# A nanobody against a Planctomycetota radical SAM protein

One tyrosine stands out on this target. It sits in a loop, while the other aromatic residues of the binding site lie on helices among glutamates and lysines. The target is a radical SAM protein from Planctomycetota, possibly just one domain of it, and the binder is a 116-residue nanobody. Nothing here is measured: every structure and outcome is a prediction.

Target sequence: MADISLKSGGCIKFDLKAYDEGLNRALCGVTNKRTLENFERLSFYIKKRPVPPFLVASTLLVPGYVDEQEVEYLAKFIASLDRNIPYSLLAFYPHFYMDDLPTTSRMHALRCQDIARGAGLKHVRIGNVHLLGDAY

Starting nanobody: QVQLVESGGGLVQPRGSLRLSCAASGFLDDIYAISWYRQAPGKEREMVSTINNRVGLPNYSDSVKGRFTISRDNAKNTVYLHMNSLKPEDTAVYYCNALGRRPIPWGQGTQVTVSS

Predicted starting complex, target first:
């Protein structure tokens, strides 16, 4: 399920958890079919407005789940709509006793950034950089 | 399953024109975009142009914007890449691929050579 956060003054942050339907169900319990369709509709609707809000996509880099291939497919999807949509790759931090996963590795985040740029996106950032680790 | 076949490559002089075709077969309902990529020897495959399957809006890399046009003929299930003002640096194998809900294998591509 994509999380949408709308700031006053017109920024829409749209969370794309996974491209693969099976993985999306594993991460959040639901299919991503409608989420991907809604992102597409929103991207075109925004372009038609006289004062469009900024649309920003984001993906949480969950170690072992959201890998380089997932980032590639998500980036290709976003780029097919508009190469200028900013894409944030967010570092993952596990909660106590809920998860044995490490934090997102710095090298993995940097590789994903390069992959997303290679897919055609012009503005790719790594978010939550203070959480990056070296476990993998 | 969707299958895509590239054609229309060839040898062309600088400033010349060429039309590449990407013929699709199979169900297109789960396809988000159809795109052209190219790969020159020793380089990574790069996006050239993409067309969104639902609304038909195109996107272009900066290197081809203004010179190349992507279009779709729904009656023929074919996507075209109209290449104008060709330069030697456009020489590459051109691939058509689609972004679907499942991975779609790359085809063999079609060679475009812009002679010096």
């Amino acid at each position: 399920m994509a999380d949408i956060s709308l700031k006053s003054g017109g920024c829409i942050k749209f969370d794309l958890k996974a491209y693969d339907e099976g993985l999306n169900r594993a991460l959040c319990g639901v299919t991503n079919k409608r989420t991907l369709e809604n992102f597409e509709r929103l991207s075109f609707y925004i372009k038609k407005r006289p004062v469009p809000p900024f649309l920003v996509a984001s993906t949480l880099l969950v170690p072992g789940y959201v890998d380089e291939q997932e980032v590639e497919y998500l980036a290709k999807f976003i780029a097919s709509l508009d190469r200028n949509i900013p894409y944030s790759l967010l570092a993952f931090y596990p909660h106590f006793y809920m998860d044995d996963l490490p934090t997102t590795s710095r090298m993995h985040a940097l590789r994903c950034q390069d992959i997303a740029r290679g897919a055609g996106l012009k503005h790719v950032r790594i978010g939550n950089v203070h959480l990056l680790g070296d476990a993998y | 399953q969707v299958q895509l076949v590239e054609s229309g490559g060839g040898l062309v002089q600088p400033r010349g024109s060429l039309r590449l075709s990407c013929a699709a077969s199979g169900f297109l309902d789960d396809i988000y975009a159809i795109s052209w990529y190219r790969q020159a020897p020793g380089k990574e495959r790069e996006m050239v142009s993409t067309i969104n399957n639902r609304v038909g809006l195109p996107n272009y890399s900066d290197s081809v914007k203004g010179r190349f046009t992507i279009s779709r003929d729904n009656a023929k299930n074919t996507v075209y890449l109209h290449m104008n003002s060709l330069k030697p640096e456009d020489t590459a194998v051109y691939y058509c691929n689609a972004l679907g809900r499942r991975p779609i294998p790359w085809g063999q591509g079609t060679q475009v050579t812009v002679s010096s």

Numbering runs sequentially along each chain, without an antibody scheme. That tyrosine is the target's Y19. Every substitution is in the nanobody and is made on the template, meaning the best design so far.

## N52S and L99N

In CDR2, N52 hydrogen-bonds to the target's E40. In CDR3, L99 rests against the target's Y19, Y73, K76 and F77. Are N52S and L99N tolerated without loss of predicted affinity?

No, the loss is large, and the model cannot place the nanobody reliably. A polar asparagine probably suits the aromatic pocket poorly, and serine may be too short to reach E40. Either could be responsible.

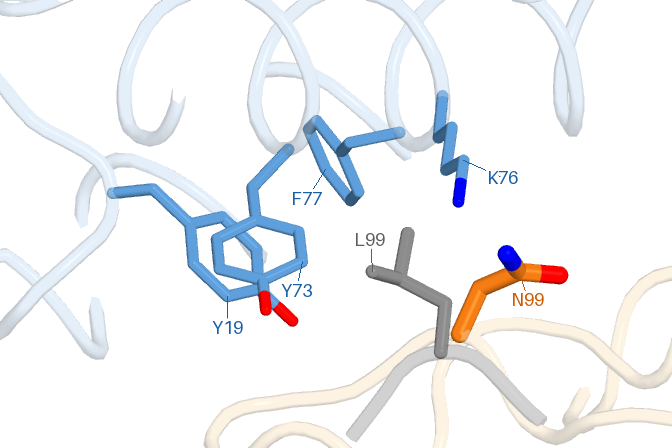
L99N laid onto the template's pose near Y19, Y73, K76 and F77, with the old side chain gray, the new one orange and target residues blue. In every panel, a dashed line is a polar contact in that particular model; the text follows the consensus of the predictions, so the two can differ.

## A33P

A33 in CDR1 only grazes the target's S80. How does A33P stack up against the template on predicted binding?

Far behind, with no dependable pose. So faint a contact hardly explains this. Proline restricts the backbone and removes its amide hydrogen, which may disturb the end of CDR1.

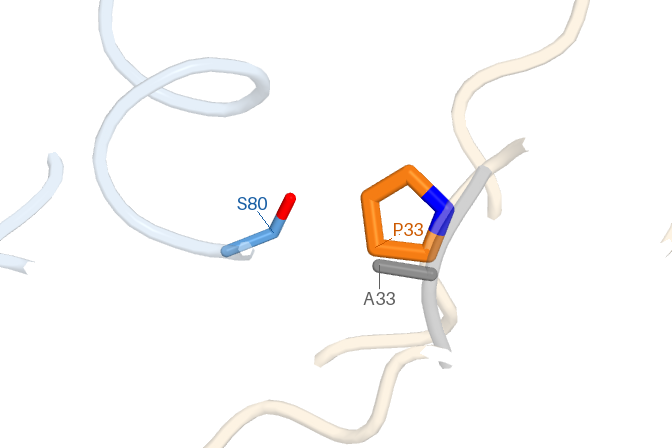
A33P beside the target's S80.

## R54Q

R54 in CDR2 lies against the target's E40 and forms a salt bridge with it, though the target's positive R41 is also close. Good or bad for predicted binding: R54Q?

Bad, and the pose becomes uncertain. Glutamine removes both the repulsion and the salt bridge, so the attraction to E40 seems to matter more.

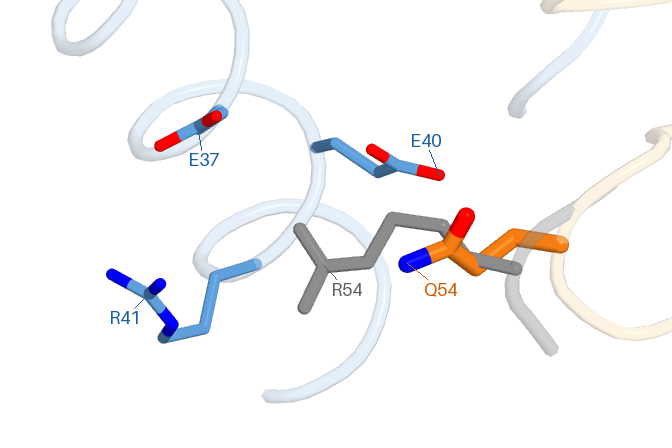
R54Q with the target's E37, E40 and R41.

## T50I and G100T

T50 in CDR2 sits against the target's S80, and the backbone of G100 in CDR3 hydrogen-bonds to Y19. Would T50I with G100T make the nanobody a worse or better binder in the model?

Worse, and no clear pose emerges. Isoleucine trades a hydroxyl for extra hydrocarbon beside a serine, while threonine limits a flexible backbone. This design cannot separate the two effects.

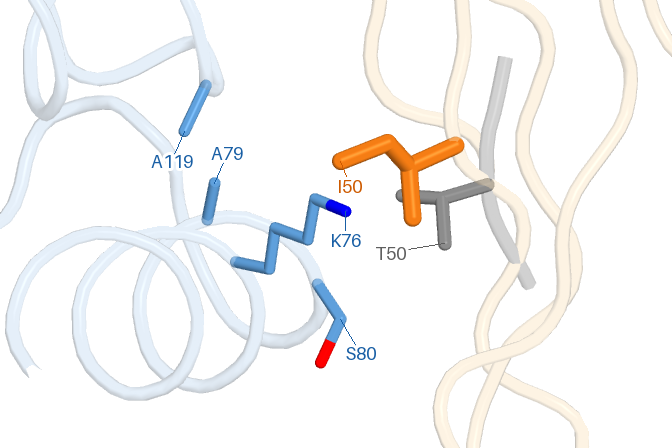
T50I with the target's K76, A79, S80 and A119.

## N52I

N52, the hydrogen-bond partner of the target's E40, now changes alone. Is N52I tolerated without a drop in computed affinity?

No, the drop is steep and the placement unreliable. Isoleucine's side chain cannot hydrogen-bond. Together with the serine design, this suggests that both the reach and the polarity of asparagine are useful here.

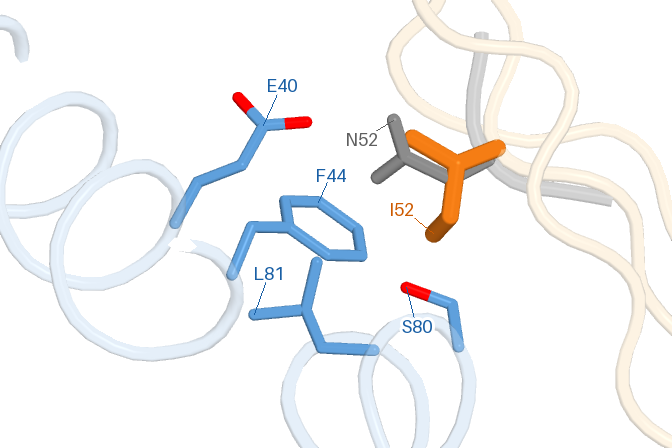
N52I laid onto the template's pose near the target's E40, F44, S80 and L81.

## L57K and R101H

L57 in CDR2 leans on the target's F44, and R101 in CDR3 forms a salt bridge with its E21. How does a design with L57K and R101H compare on predicted binding?

Roughly level, so the template stays. K57 merely brushes the target's S80, and H101 finds no steady partner. Both original contacts appear dispensable, although the contacts do not explain why losing them costs so little.

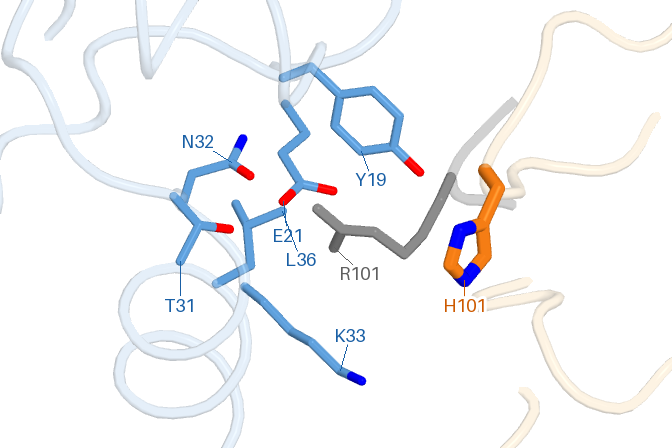
R101H with the target's Y19, E21, T31, N32, K33 and L36.

## T50W and R54W

T50 touches the target's S80, and R54 pairs with its E40. Are T50W and R54W good or bad for modelled binding?

Very bad, with no convincing pose. Tryptophan may be too bulky at position 50, and at 54 it gives up the positive charge, as glutamine did. Both could contribute.

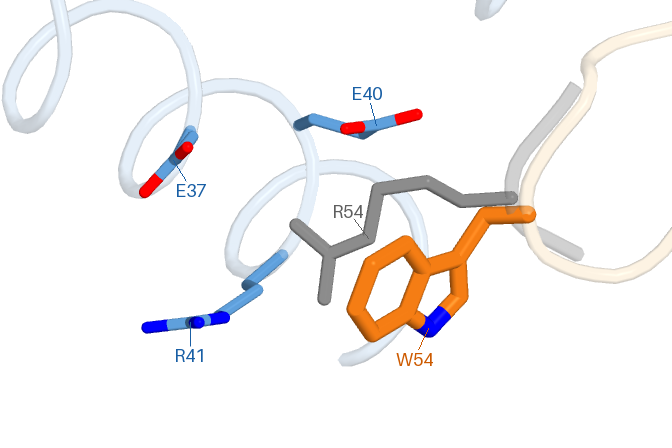
R54W laid onto the template's pose near the target's E37, E40 and R41.

## T50Y and G100V

Again the starting contacts are T50 against the target's S80 and the G100 backbone bonded to Y19. Would T50Y with G100V weaken or strengthen predicted binding?

They weaken it greatly, and the model settles on no trustworthy arrangement. Each design that enlarges T50 has fallen behind, which hints at limited room, but each also carries a second substitution.

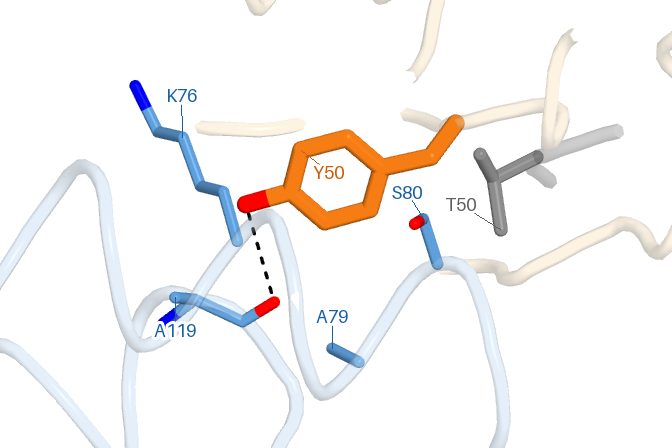
T50Y with the target's K76, A79, S80 and A119.

## Y32S and L57F

Y32 in CDR1 lies against the target's Y19, L36 and F77, while L57 meets F44. Are Y32S and L57F tolerated without losing predicted affinity?

Yes, and it even improves, making this the new template. S32 only skims Y19, but F57 keeps the F44 contact and extends to the target's K47. Elsewhere, N52 now touches and hydrogen-bonds to the target's S80, and N59 meets its D82.

A phenyl ring is well suited to covering another ring and the hydrocarbon stem of a lysine. The smaller residue at 32 might also let the nanobody settle differently, so the credit belongs to the pair.

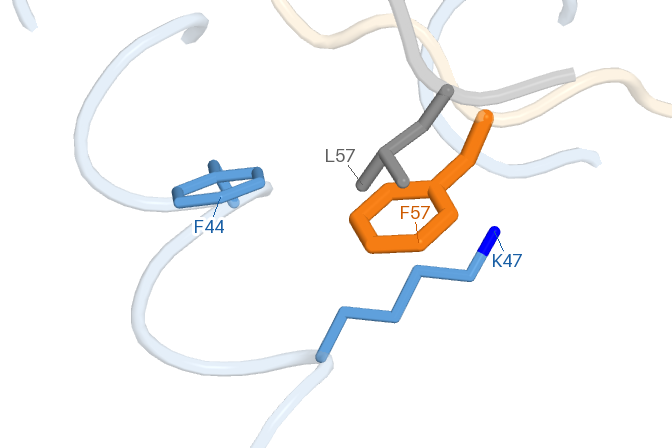
L57F with the target's F44 and K47.

## D30S and P103G

D30 in CDR1 has no steady target contact, and P103 in CDR3 rests on the target's Y73. Where do D30S and P103G stand against the template on computed binding?

Ahead, and both are carried forward. S30 still has no regular partner, while the G103 backbone hydrogen-bonds to Y73. Replacing proline frees the backbone and restores an amide hydrogen, which could allow that bond. Removing the charge at 30 may also contribute.

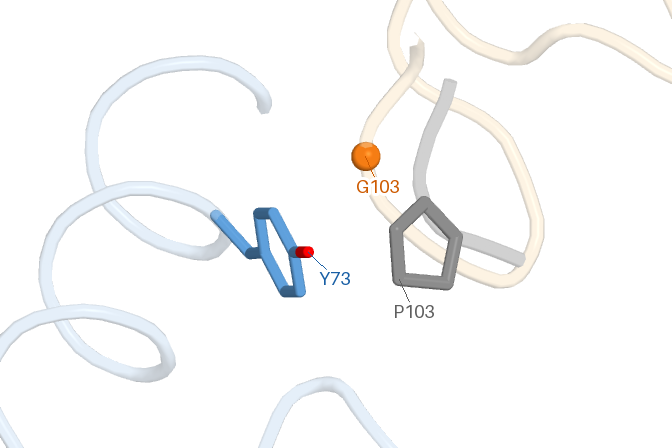
P103G beside the target's Y73.

## R102K and G103L

R102 in CDR3 makes no lasting contact, and G103 has its backbone bond to the target's Y73. Good or bad for predicted binding: R102K with G103L?

Bad, so neither is kept. L103 retains the bond and adds packing on Y73, which K102 also grazes. However, G100 loses its bond to Y19, and N59 no longer rests on the target's R83. Extra packing in one spot may come at the expense of the fit elsewhere.

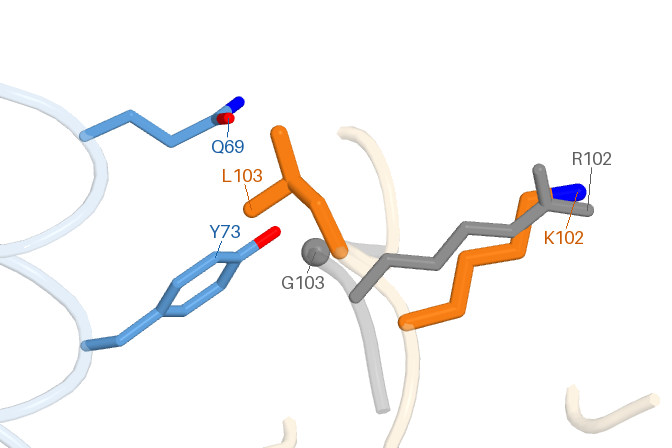
G103L and R102K with the target's Q69 and Y73.

## T50E and L99S

T50 has been facing the target's S80, and L99 its aromatic cluster of Y19, Y73 and F77. Would T50E and L99S make the modelled binding worse or better?

Much worse, leaving no reliable pose. Serine, like asparagine earlier, probably leaves the cluster without a hydrophobic partner, and glutamate may push a charge into a tight space. Neither effect is isolated.

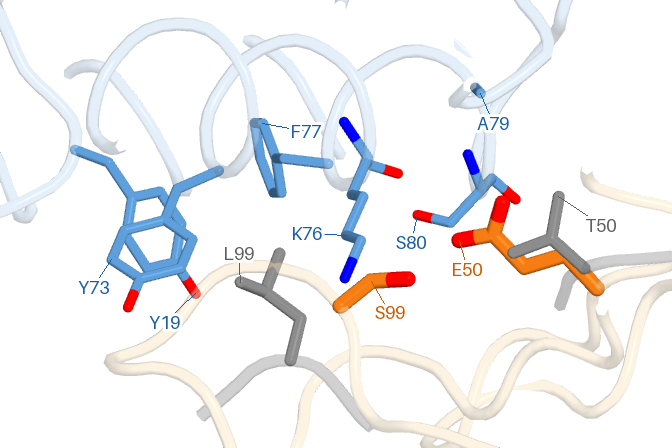
L99S and T50E laid onto the template's pose near the target's Y19, Y73, K76, F77, A79 and S80.

## I104L

I104 in CDR3 has no steady contact with the target in this template. Is I104L tolerated without loss of predicted affinity?

Yes, with affinity about unchanged, and the template stays. L104 makes no consistent contact either, as might be expected when one isomer replaces another.

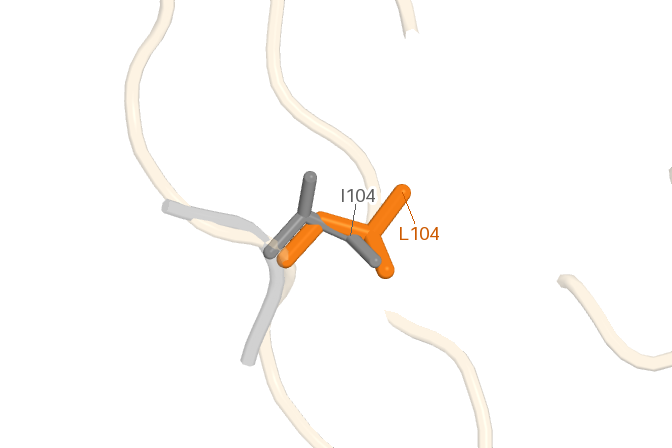
I104L, with no target residue close enough to draw.

## G100T

G100 hydrogen-bonds through its backbone to the target's Y19. How does G100T, this time alone, stack up on predicted binding?

Ahead, and it becomes the template. T100 only brushes Y19 and Y73, and the other changes lie farther away. The framework's Y37 switches from packing on the target's K76 to hydrogen-bonding with it, R54 packs against E40, and F57 reaches K48. The framework's M47 and Y60 lose backbone bonds to the target's G118 and R83, respectively.

Threonine may reshape CDR3 and shift the whole nanobody. Its earlier setback alongside T50I could therefore reflect that partner or the different template.

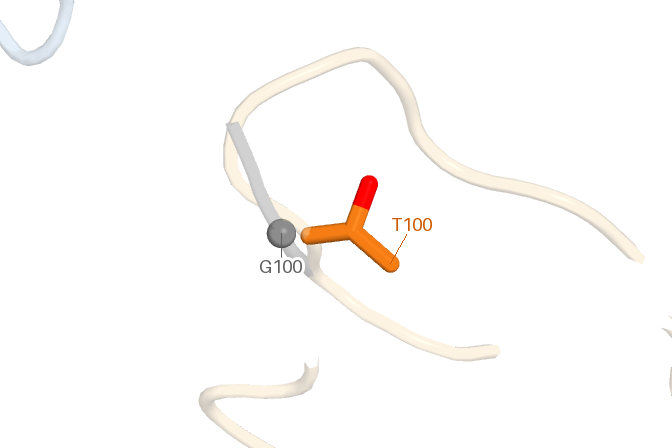
G100T, with no target residue near enough to be shown.

## L28T and I104L

L28 in CDR1 has no steady contact, while I104 now lies against the target's E72, Y73 and K76. Are L28T and I104L good or bad for computed binding?

Good, and both are kept. T28 still has no regular partner, and L104 touches the same residues as isoleucine. Y37 loses its hydrogen bond to K76, and L99 its packing there, so the contacts do not explain the gain. Leucine may fit better now that position 104 meets the helix, or threonine may help indirectly.

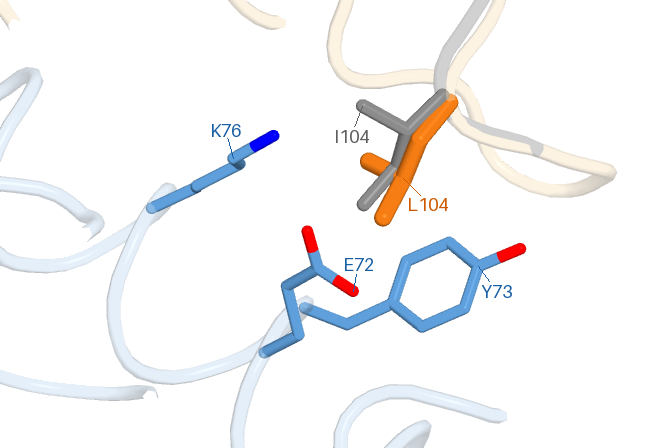
I104L with the target's E72, Y73 and K76.

## The best design

That last design is the best overall, carrying L28T, D30S, Y32S, L57F, G100T, P103G and I104L. It is predicted to bind far better than the starting nanobody, though its modelled interface is only moderately certain.

Final nanobody: QVQLVESGGGLVQPRGSLRLSCAASGFTDSISAISWYRQAPGKEREMVSTINNRVGFPNYSDSVKGRFTISRDNAKNTVYLHMNSLKPEDTAVYYCNALTRRGLPWGQGTQVTVSS

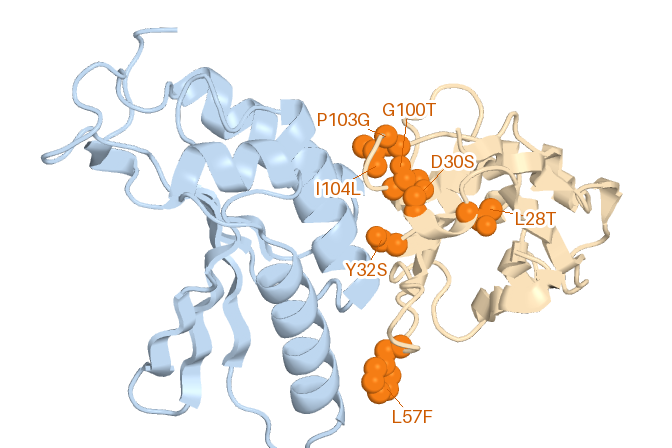
The final complex, with the target pale blue, the nanobody pale orange and side chains that differ from the start as orange spheres.

## What this target wants

In CDR3, the predictions favor hydrophobic side chains: L99 against the target's Y19, Y73 and F77, and L104 along E72, Y73 and K76. They also favor threonine at 100 and a glycine at 103 whose backbone bonds to Y73. Nearby, a small S32 hydrogen-bonds to Y19, and N97 to K76.

In CDR2, they favor a compact T50 and a polar N52 at the target's S80, a positive R54 for E40, and V55 with an aromatic F57 over F44. N59 bonds to the backbone of the target's A79, L81 and R83. From the framework, M47 packs against R83, A119 and G120, and an acidic D62 pairs with R83 and K122.

The clearest things to avoid, each predicted to weaken binding by itself, are proline at 33, isoleucine at 52 and a neutral glutamine at 54. Larger or charged residues at 50 and polar ones at 99 also look unfavorable, though that evidence comes only from paired substitutions.